The target is an anti-sigma factor antagonist from Streptomyces.

Target sequence: MDRGTVGSASRGRLHVEIRHHGASAVVTVSGELDHHTADLLRESLEGCVDDGYARLVVDCSPLEFMDSTGLNVLLGARLKAEAAGGGVHLAGMQPVVARVFEITGAEAVFTVHDSVDAALAG

Starting nanobody, numbered sequentially along its chain: QVQLVESGGALVQPGGSLRLSCAASGFTGRIIEMRWYRQAPGKEREWVAGIFLPFDTRSYEDSVEGRFTISRDDARNTVYLQMNSLKPEDTAVYYCAADEVRGFKKGSDYWGQGTQVTVSS

The two are predicted to dock like this:
Amino acid sequence: MDRGTVGSASRGRLHVEIRHHGASAVVTVSGELDHHTADLLRESLEGCVDDGYARLVVDCSPLEFMDSTGLNVLLGARLKAEAAGGGVHLAGMQPVVARVFEITGAEAVFTVHDSVDAALAG
Amino acid sequence: QVQLVESGGALVQPGGSLRLSCAASGFTGRIIEMRWYRQAPGKEREWVAGIFLPFDTRSYEDSVEGRFTISRDDARNTVYLQMNSLKPEDTAVYYCAADEVRGFKKGSDYWGQGTQVTVSS
């Protein structure tokens, strides 16, 4: 299936795991993404882009909570990834997280997929 | 009918400043993001800056961060790009783009015609 984790880190109730799939980085986000934990995700996504992985697939399936600080991290990472020739693809959002995107209109500026496999196929 | 019109491009010396404007009109939905791009002769268009309007979240390409500032004037439906400490490599046609939503669905994205910025001695 995948090639195994090339990096992982935790801060508070957030865990971030990174693996590579071809030219994409798959970034799995578990737990709670808020103002206490958001910098971990920001650093992880920007690090992937700096390492040459501009196509980011953010696996949100184990993400249980996100606030506006977490959404701001994703918005910024998206534009930086696009500038590097790629973009941010969101996969597997749970309904509670998806509602944050809906309420703000932010879903319209991301490429959203039902699963990581769908995101990697496209 | 939807229009984005850029203005403010000029010839300036290195170290100079310019402010670009992008005026939006004719939108029937809600504009949720506005972005600046630039294209130098013989090169591909590249992203420069963006603003996600619901949160006022501003983002910049690395080479312009600290020098350029994106801002908004909702009363005029206009977004600005303040460009300071200009360098010859900033020479390009600058375009603005906007993303629209209607309700919760993505609408069309729109582009302006561009404004020329030339940074030269």

All structures here are predicted, and each outcome comes from scoring a modelled interface, not from a measurement.

## Trial 1: Glu33 and Phe52

Q: With the starting nanobody as the template, what do Glu33→Asp in CDR1 and Phe52→Tyr in CDR2 do?

A: The variant is far inferior by the score. In the template, Glu33 forms a salt bridge with target Arg78, and Phe52 rests against target Leu75 and Ala106. The variant cannot be placed reliably, so we can only infer that aspartate may reach too short, or that a hydroxyl suits this nonpolar patch poorly.

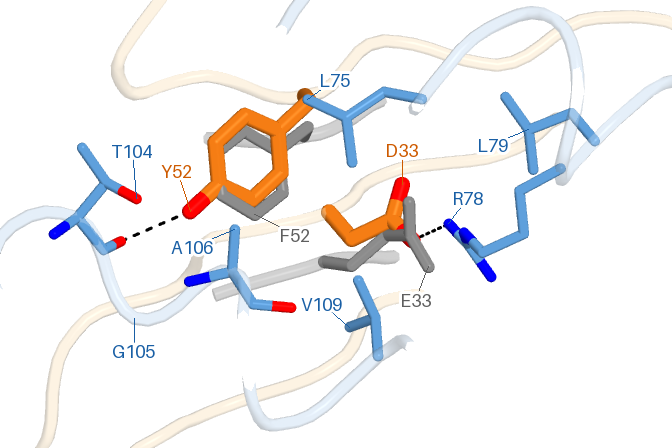
Phe52→Tyr and Glu33→Asp near target Leu75, Arg78 and Ala106, with old side chains gray, new ones orange and target residues blue. Here and below, any dashes link polar atoms that lie close in one sampled model; the text follows the consensus of the predictions, so the two can differ.

## Trial 2: Arg35 and Phe52

Q: What about Phe52→Trp, together with Arg35→Met in CDR1?

A: By the score, this pair is far inferior, and its binding position is uncertain. Tryptophan may be too large for the space beside target Leu75 and Ala106, while methionine removes the charge of an arginine that lies against target Leu79.

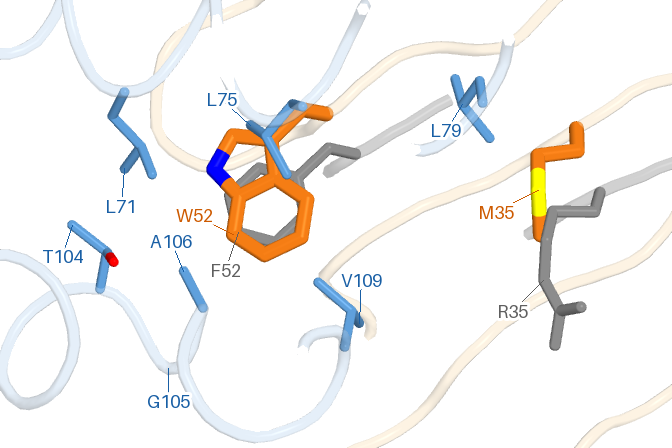
Phe52→Trp and Arg35→Met near target Leu75, Leu79 and Ala106.

## Trial 3: Thr57 and Phe104

Q: How do Thr57→Leu in CDR2 and Phe104→Gly in CDR3 fare?

A: They are inferior by the score, with no dependable model of the complex. Leucine's side chain cannot reproduce the hydrogen bond from Thr57 to target Asn72, and glycine lacks the ring that meets target Glu102. Either loss could matter.

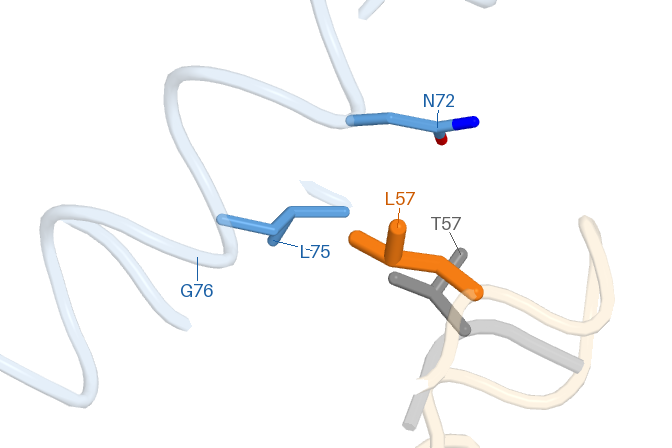
Thr57→Leu near target Asn72, Leu75 and Gly76.

## Trial 4: Ile32 and Gly50

Q: What happens with Ile32→Phe in CDR1 and Gly50→Ile in CDR2?

A: The result is far inferior by the score. In the template, Ile32 sits against target Val109 and Gly50 just grazes target Leu79. Both mutations add bulk and might push the surfaces apart, though the prediction is too uncertain to show it.

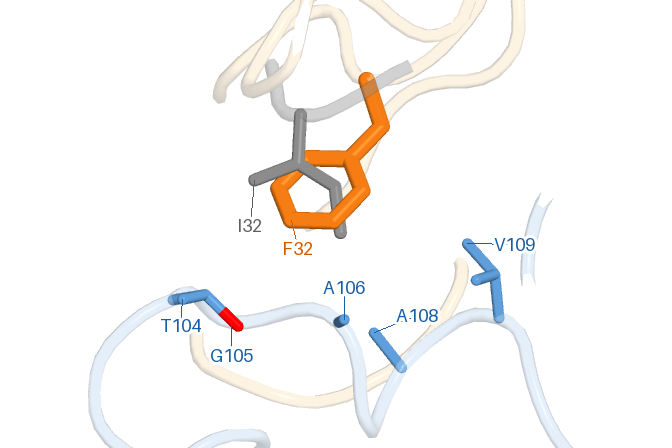
Ile32→Phe near target Gly105, Ala108 and Val109.

## Trial 5: Phe52 and Val101

Q: Where does Phe52→Ser, paired with Val101→Ile in CDR3, leave the design?

A: It is far inferior by the score and has no clear placement on the target. Binder Val101 only brushes target Gly105 and Ala108, so the likelier cost is losing the ring that covers target Leu75 and Ala106, although the two effects are not separated.

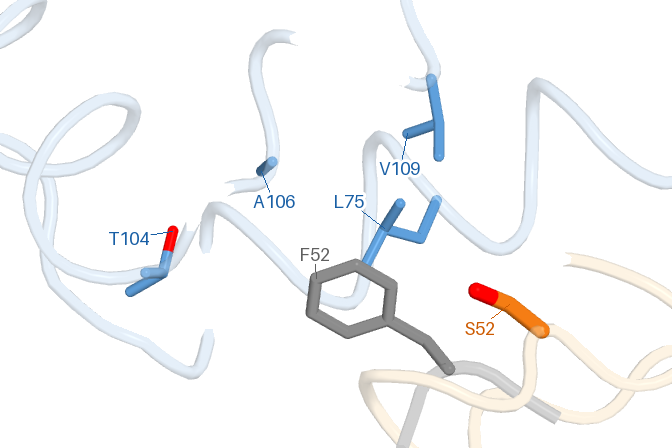
Phe52→Ser near target Leu75, Ala106 and Val109.

## Trial 6: Thr57 and Lys106

Q: What if Thr57→Leu comes with Lys106→Leu in CDR3?

A: This combination is far inferior by the score, and its contacts cannot be trusted. It replaces both the threonine bonded to target Asn72 and the lysine resting on target Ala108. Two setbacks with Leu57 suggest, without proving, that this position prefers a small polar side chain.

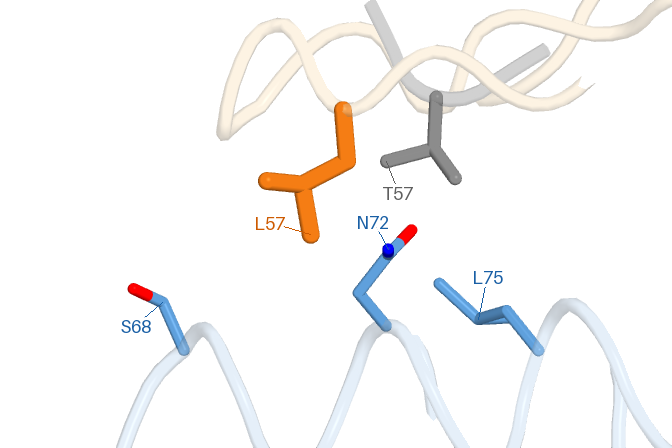
Thr57→Leu near target Ser68, Asn72 and Leu75.

## Trial 7: Arg30 and Ile32

Q: How does CDR1 respond to Arg30→Tyr and Ile32→His?

A: The score marks the variant far inferior, and no convincing complex emerges. Template Arg30 lightly touches target Thr104 and Gly105, while Ile32 meets target Val109. Rigid, partly polar rings may fit poorly along this stretch.

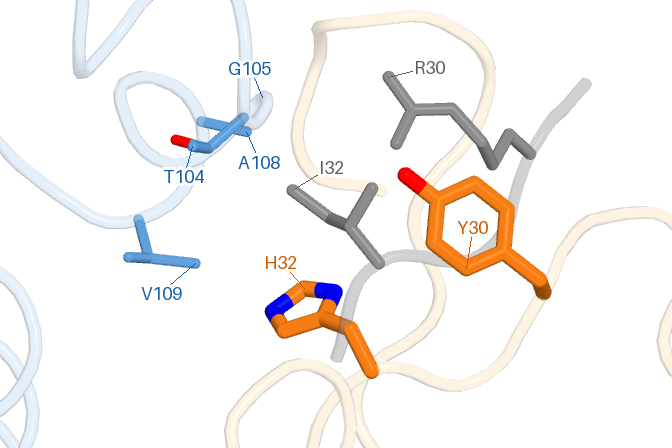
Ile32→His and Arg30→Tyr near target Thr104, Gly105 and Val109.

## Trial 8: Asp99 and Phe104

Q: What follows from Asp99→Thr and Phe104→Gly, both in CDR3?

A: The variant is far superior by the score and becomes the template. Where Asp99 hardly reaches target Val109, Thr99 packs against it, plausibly because an uncharged side chain with a methyl group suits valine. Gly104 gives up the contact with target Glu102.

Elsewhere, binder Arg30 gains a hydrogen bond to the backbone of target Thr104, and the backbone of binder Tyr60 gains one to target Lys80. Binder Lys105 now meets target Glu107, while Lys106 leaves target Ala108. Gly104 also appears in the inferior trial 3, which points toward Thr99, but neither mutation is tested alone.

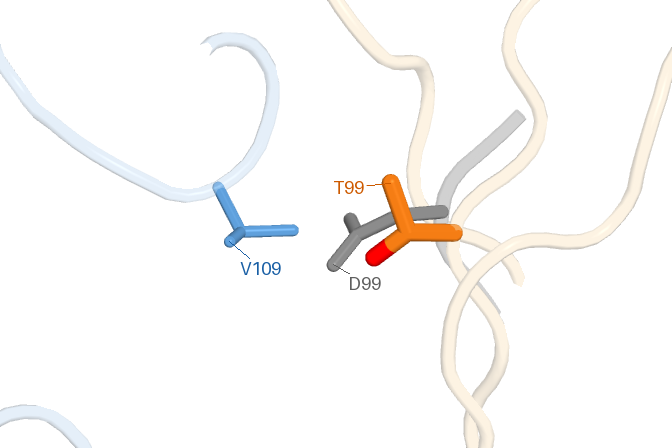
Asp99→Thr beside target Val109.

## Trial 9: Ile32 and Ser59

Q: On this template, what do Ile32→Val and the CDR2 mutation Ser59→Asn bring?

A: The pair is superior by the score, and both mutations carry forward. Val32 trades isoleucine's packing against target Val109 for light touches on target Thr104, Gly105 and Val109. Asn59 keeps serine's glancing contacts with target Gly76 and Leu79 and adds one with Leu75. These small shifts do not clearly explain the gain.

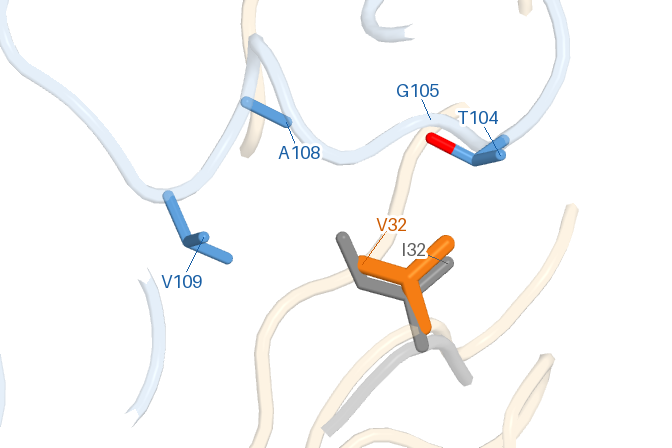
Ile32→Val near target Thr104, Gly105 and Val109.

## Trial 10: Val32 and Pro54

Q: How do Val32→His in CDR1 and Pro54→Thr in CDR2 compare with the template?

A: They are far inferior by the score. Both positions go from light contact to closer engagement: His32 packs against target Gly105 and Ala108, Thr54 against target Thr104, and each hydrogen-bonds to the target backbone. However, binder Phe52 shifts from target Thr104 to Val109, and binder Tyr60 loses its bond to target Lys80. The new bonds may come at the expense of the wider fit.

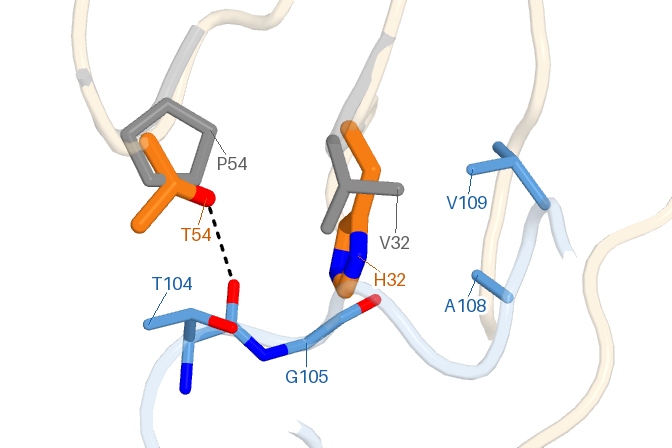
Val32→His and Pro54→Thr near target Thr104, Gly105 and Ala108.

## Trial 11: Glu33 and Phe52

Q: What is the effect of Glu33→Trp with Phe52→Tyr?

A: By the score, the design is far inferior. Trp33 spreads over target Leu75, Arg78, Leu79 and Val109 but cannot form glutamate's salt bridge to Arg78. Tyr52 stays against target Leu75 and Ala106 and adds hydrogen bonds to target Thr104 and Ala106, while binder Trp47 and Tyr60 lose their contacts with target Lys80. The added contacts probably do not repay these losses.

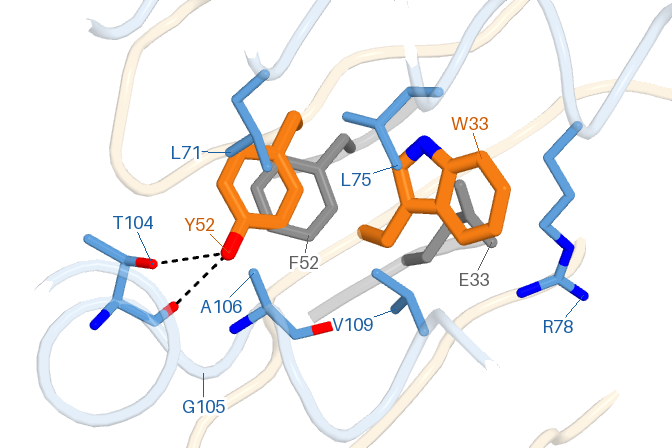
Phe52→Tyr and Glu33→Trp near target Leu75, Arg78, Thr104 and Ala106.

## Trial 12: Gly50 and Thr99

Q: What comes of Gly50→Phe and Thr99→Met?

A: The outcome is far inferior by the score. Met99 meets target Val109 as threonine does, and Phe50 presses against target Leu75, Gly76 and Leu79, where glycine makes almost no contact. Binder Trp47 loses target Lys80 and Ala83, and the hydrogen bond to target Asn72 passes from binder Thr57 to Asn59. The ring may act as a wedge.

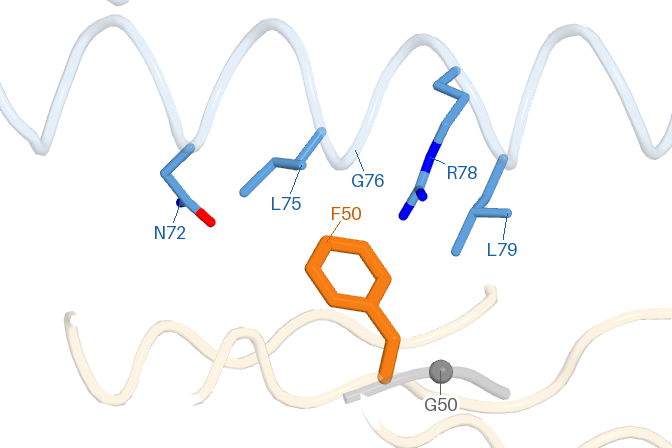
Gly50→Phe near target Leu75, Gly76 and Leu79.

## Trial 13: Phe55 and Asn59

Q: How does CDR2 respond to Phe55→Ile and Asn59→Asp?

A: This variant is superior by the score and takes over as the template. Phe55 contacts target Ser68, Leu71 and Thr104, whereas Ile55 lies against Leu71 and Leu75, plausibly a better match for an aliphatic side chain. Asp59 settles onto target Gly76, with no salt bridge to account for a benefit from its charge. Binder Pro54 and Thr57 also gain packing, against target Thr104 and Leu75 respectively.

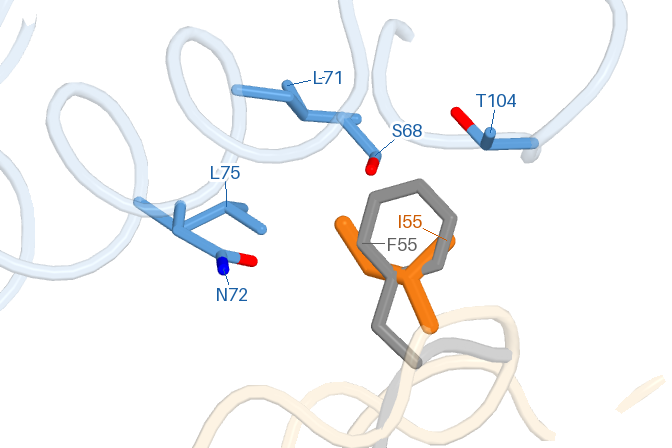
Phe55→Ile near target Ser68, Leu71, Leu75 and Thr104.

## Trial 14: Arg30 and Asp59

Q: Where do Arg30→Ser and Asp59→Tyr take the design?

A: It ends up far inferior by the score. Ser30 loses arginine's light contacts with target Ile103, Thr104 and Gly105. Tyr59 extends beyond target Gly76 to Leu75 and Leu79, but binder Thr57 loses target Leu75 and binder Tyr60 loses its bond to target Lys80. The larger residue may crowd its neighbours.

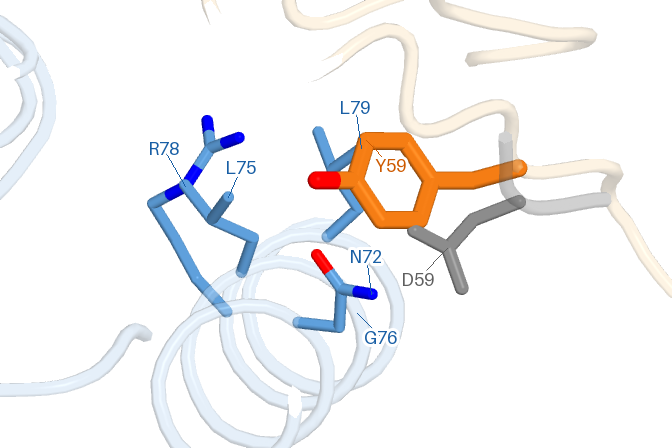
Asp59→Tyr near target Leu75, Gly76 and Leu79.

## Trial 15: Arg30 and Glu33

Q: What about two tyrosines, Arg30→Tyr and Glu33→Tyr?

A: Together they are far inferior by the score, leaving the complex unresolved. Template Arg30 only skims the target, whereas Glu33 pairs with target Arg78 and touches Val109. Losing that salt bridge is a plausible cause, although every variant replacing Arg30 also falls behind.

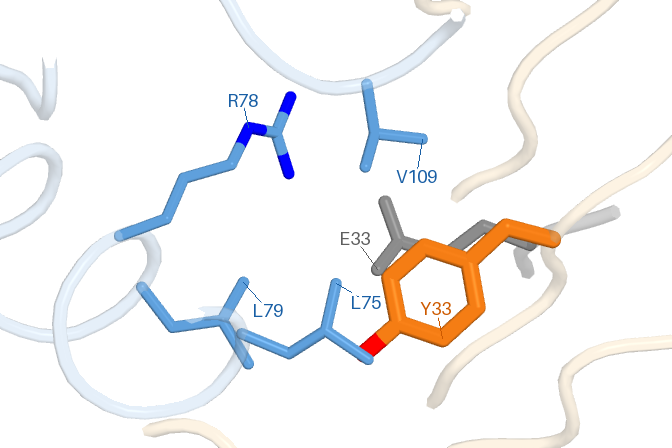
Glu33→Tyr near target Leu75, Arg78 and Val109.

## Trial 16: Ile55 and Lys105

Q: How do Ile55→His in CDR2 and Lys105→Ile in CDR3 fare?

A: The pair is far inferior by the score. His55 contacts target Ser68, Leu71 and Thr104 and hydrogen-bonds to Asn72, but gives up Leu75. Ile105 still meets target Glu107, yet lacks lysine's backbone-to-backbone hydrogen bond with target Ala108. Either that loss or a polar ring beside the leucines could be responsible.

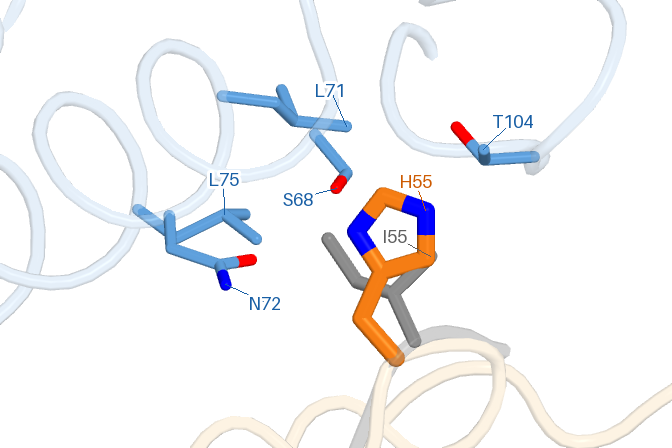
Ile55→His near target Ser68, Leu71, Asn72 and Leu75.

## What this target wants

The best design is that of trial 13, far superior to the start by the score and with a confidently predicted interface. It carries Ile32→Val, Phe55→Ile, Ser59→Asp, Asp99→Thr and Phe104→Gly.

Final sequence: QVQLVESGGALVQPGGSLRLSCAASGFTGRIVEMRWYRQAPGKEREWVAGIFLPIDTRDYEDSVEGRFTISRDDARNTVYLQMNSLKPEDTAVYYCAATEVRGGKKGSDYWGQGTQVTVSS

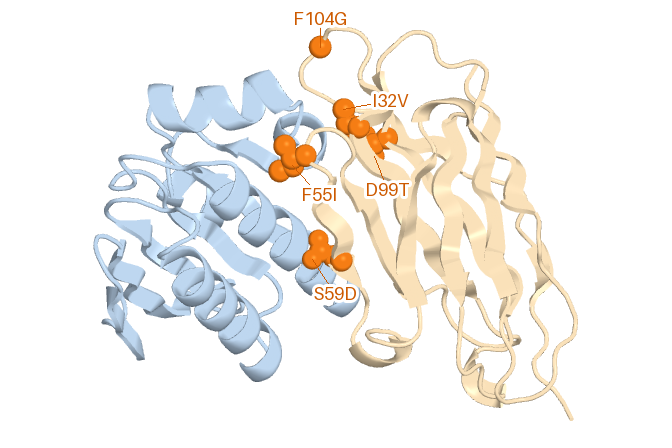
The final complex, with the target pale blue, the binder pale orange and side chains that differ from the start as orange spheres.

The predictions favor a closely fitted, mostly nonpolar centre on this largely helical site. Binder Phe52 covers target Leu75, Thr104, Ala106 and Val109, and aliphatic Ile55 meets target Leu71 and Leu75. Compact Pro54 and Thr99 rest on target Thr104 and Val109 respectively, while the framework's Trp47 spans target Leu79, Lys80 and Ala83.

Around that centre, they favor acidic side chains at binder positions 33 and 62, pairing with target Arg78 and Lys80, and a small hydrogen-bonding residue at 57 for target Asn72. The backbones of binder Tyr60 and Lys105 add bonds to target Lys80 and Ala108.

They disfavor rings at binder positions 32 and 59, bulk at 50, histidine at 55, and the tested replacements of Arg30, Glu33, Phe52 and Thr57. Because mutations come in pairs, these preferences remain inferences. Across the series, extra contacts do not improve predicted binding when they displace the salt bridge to target Arg78 or the contacts around target Lys80.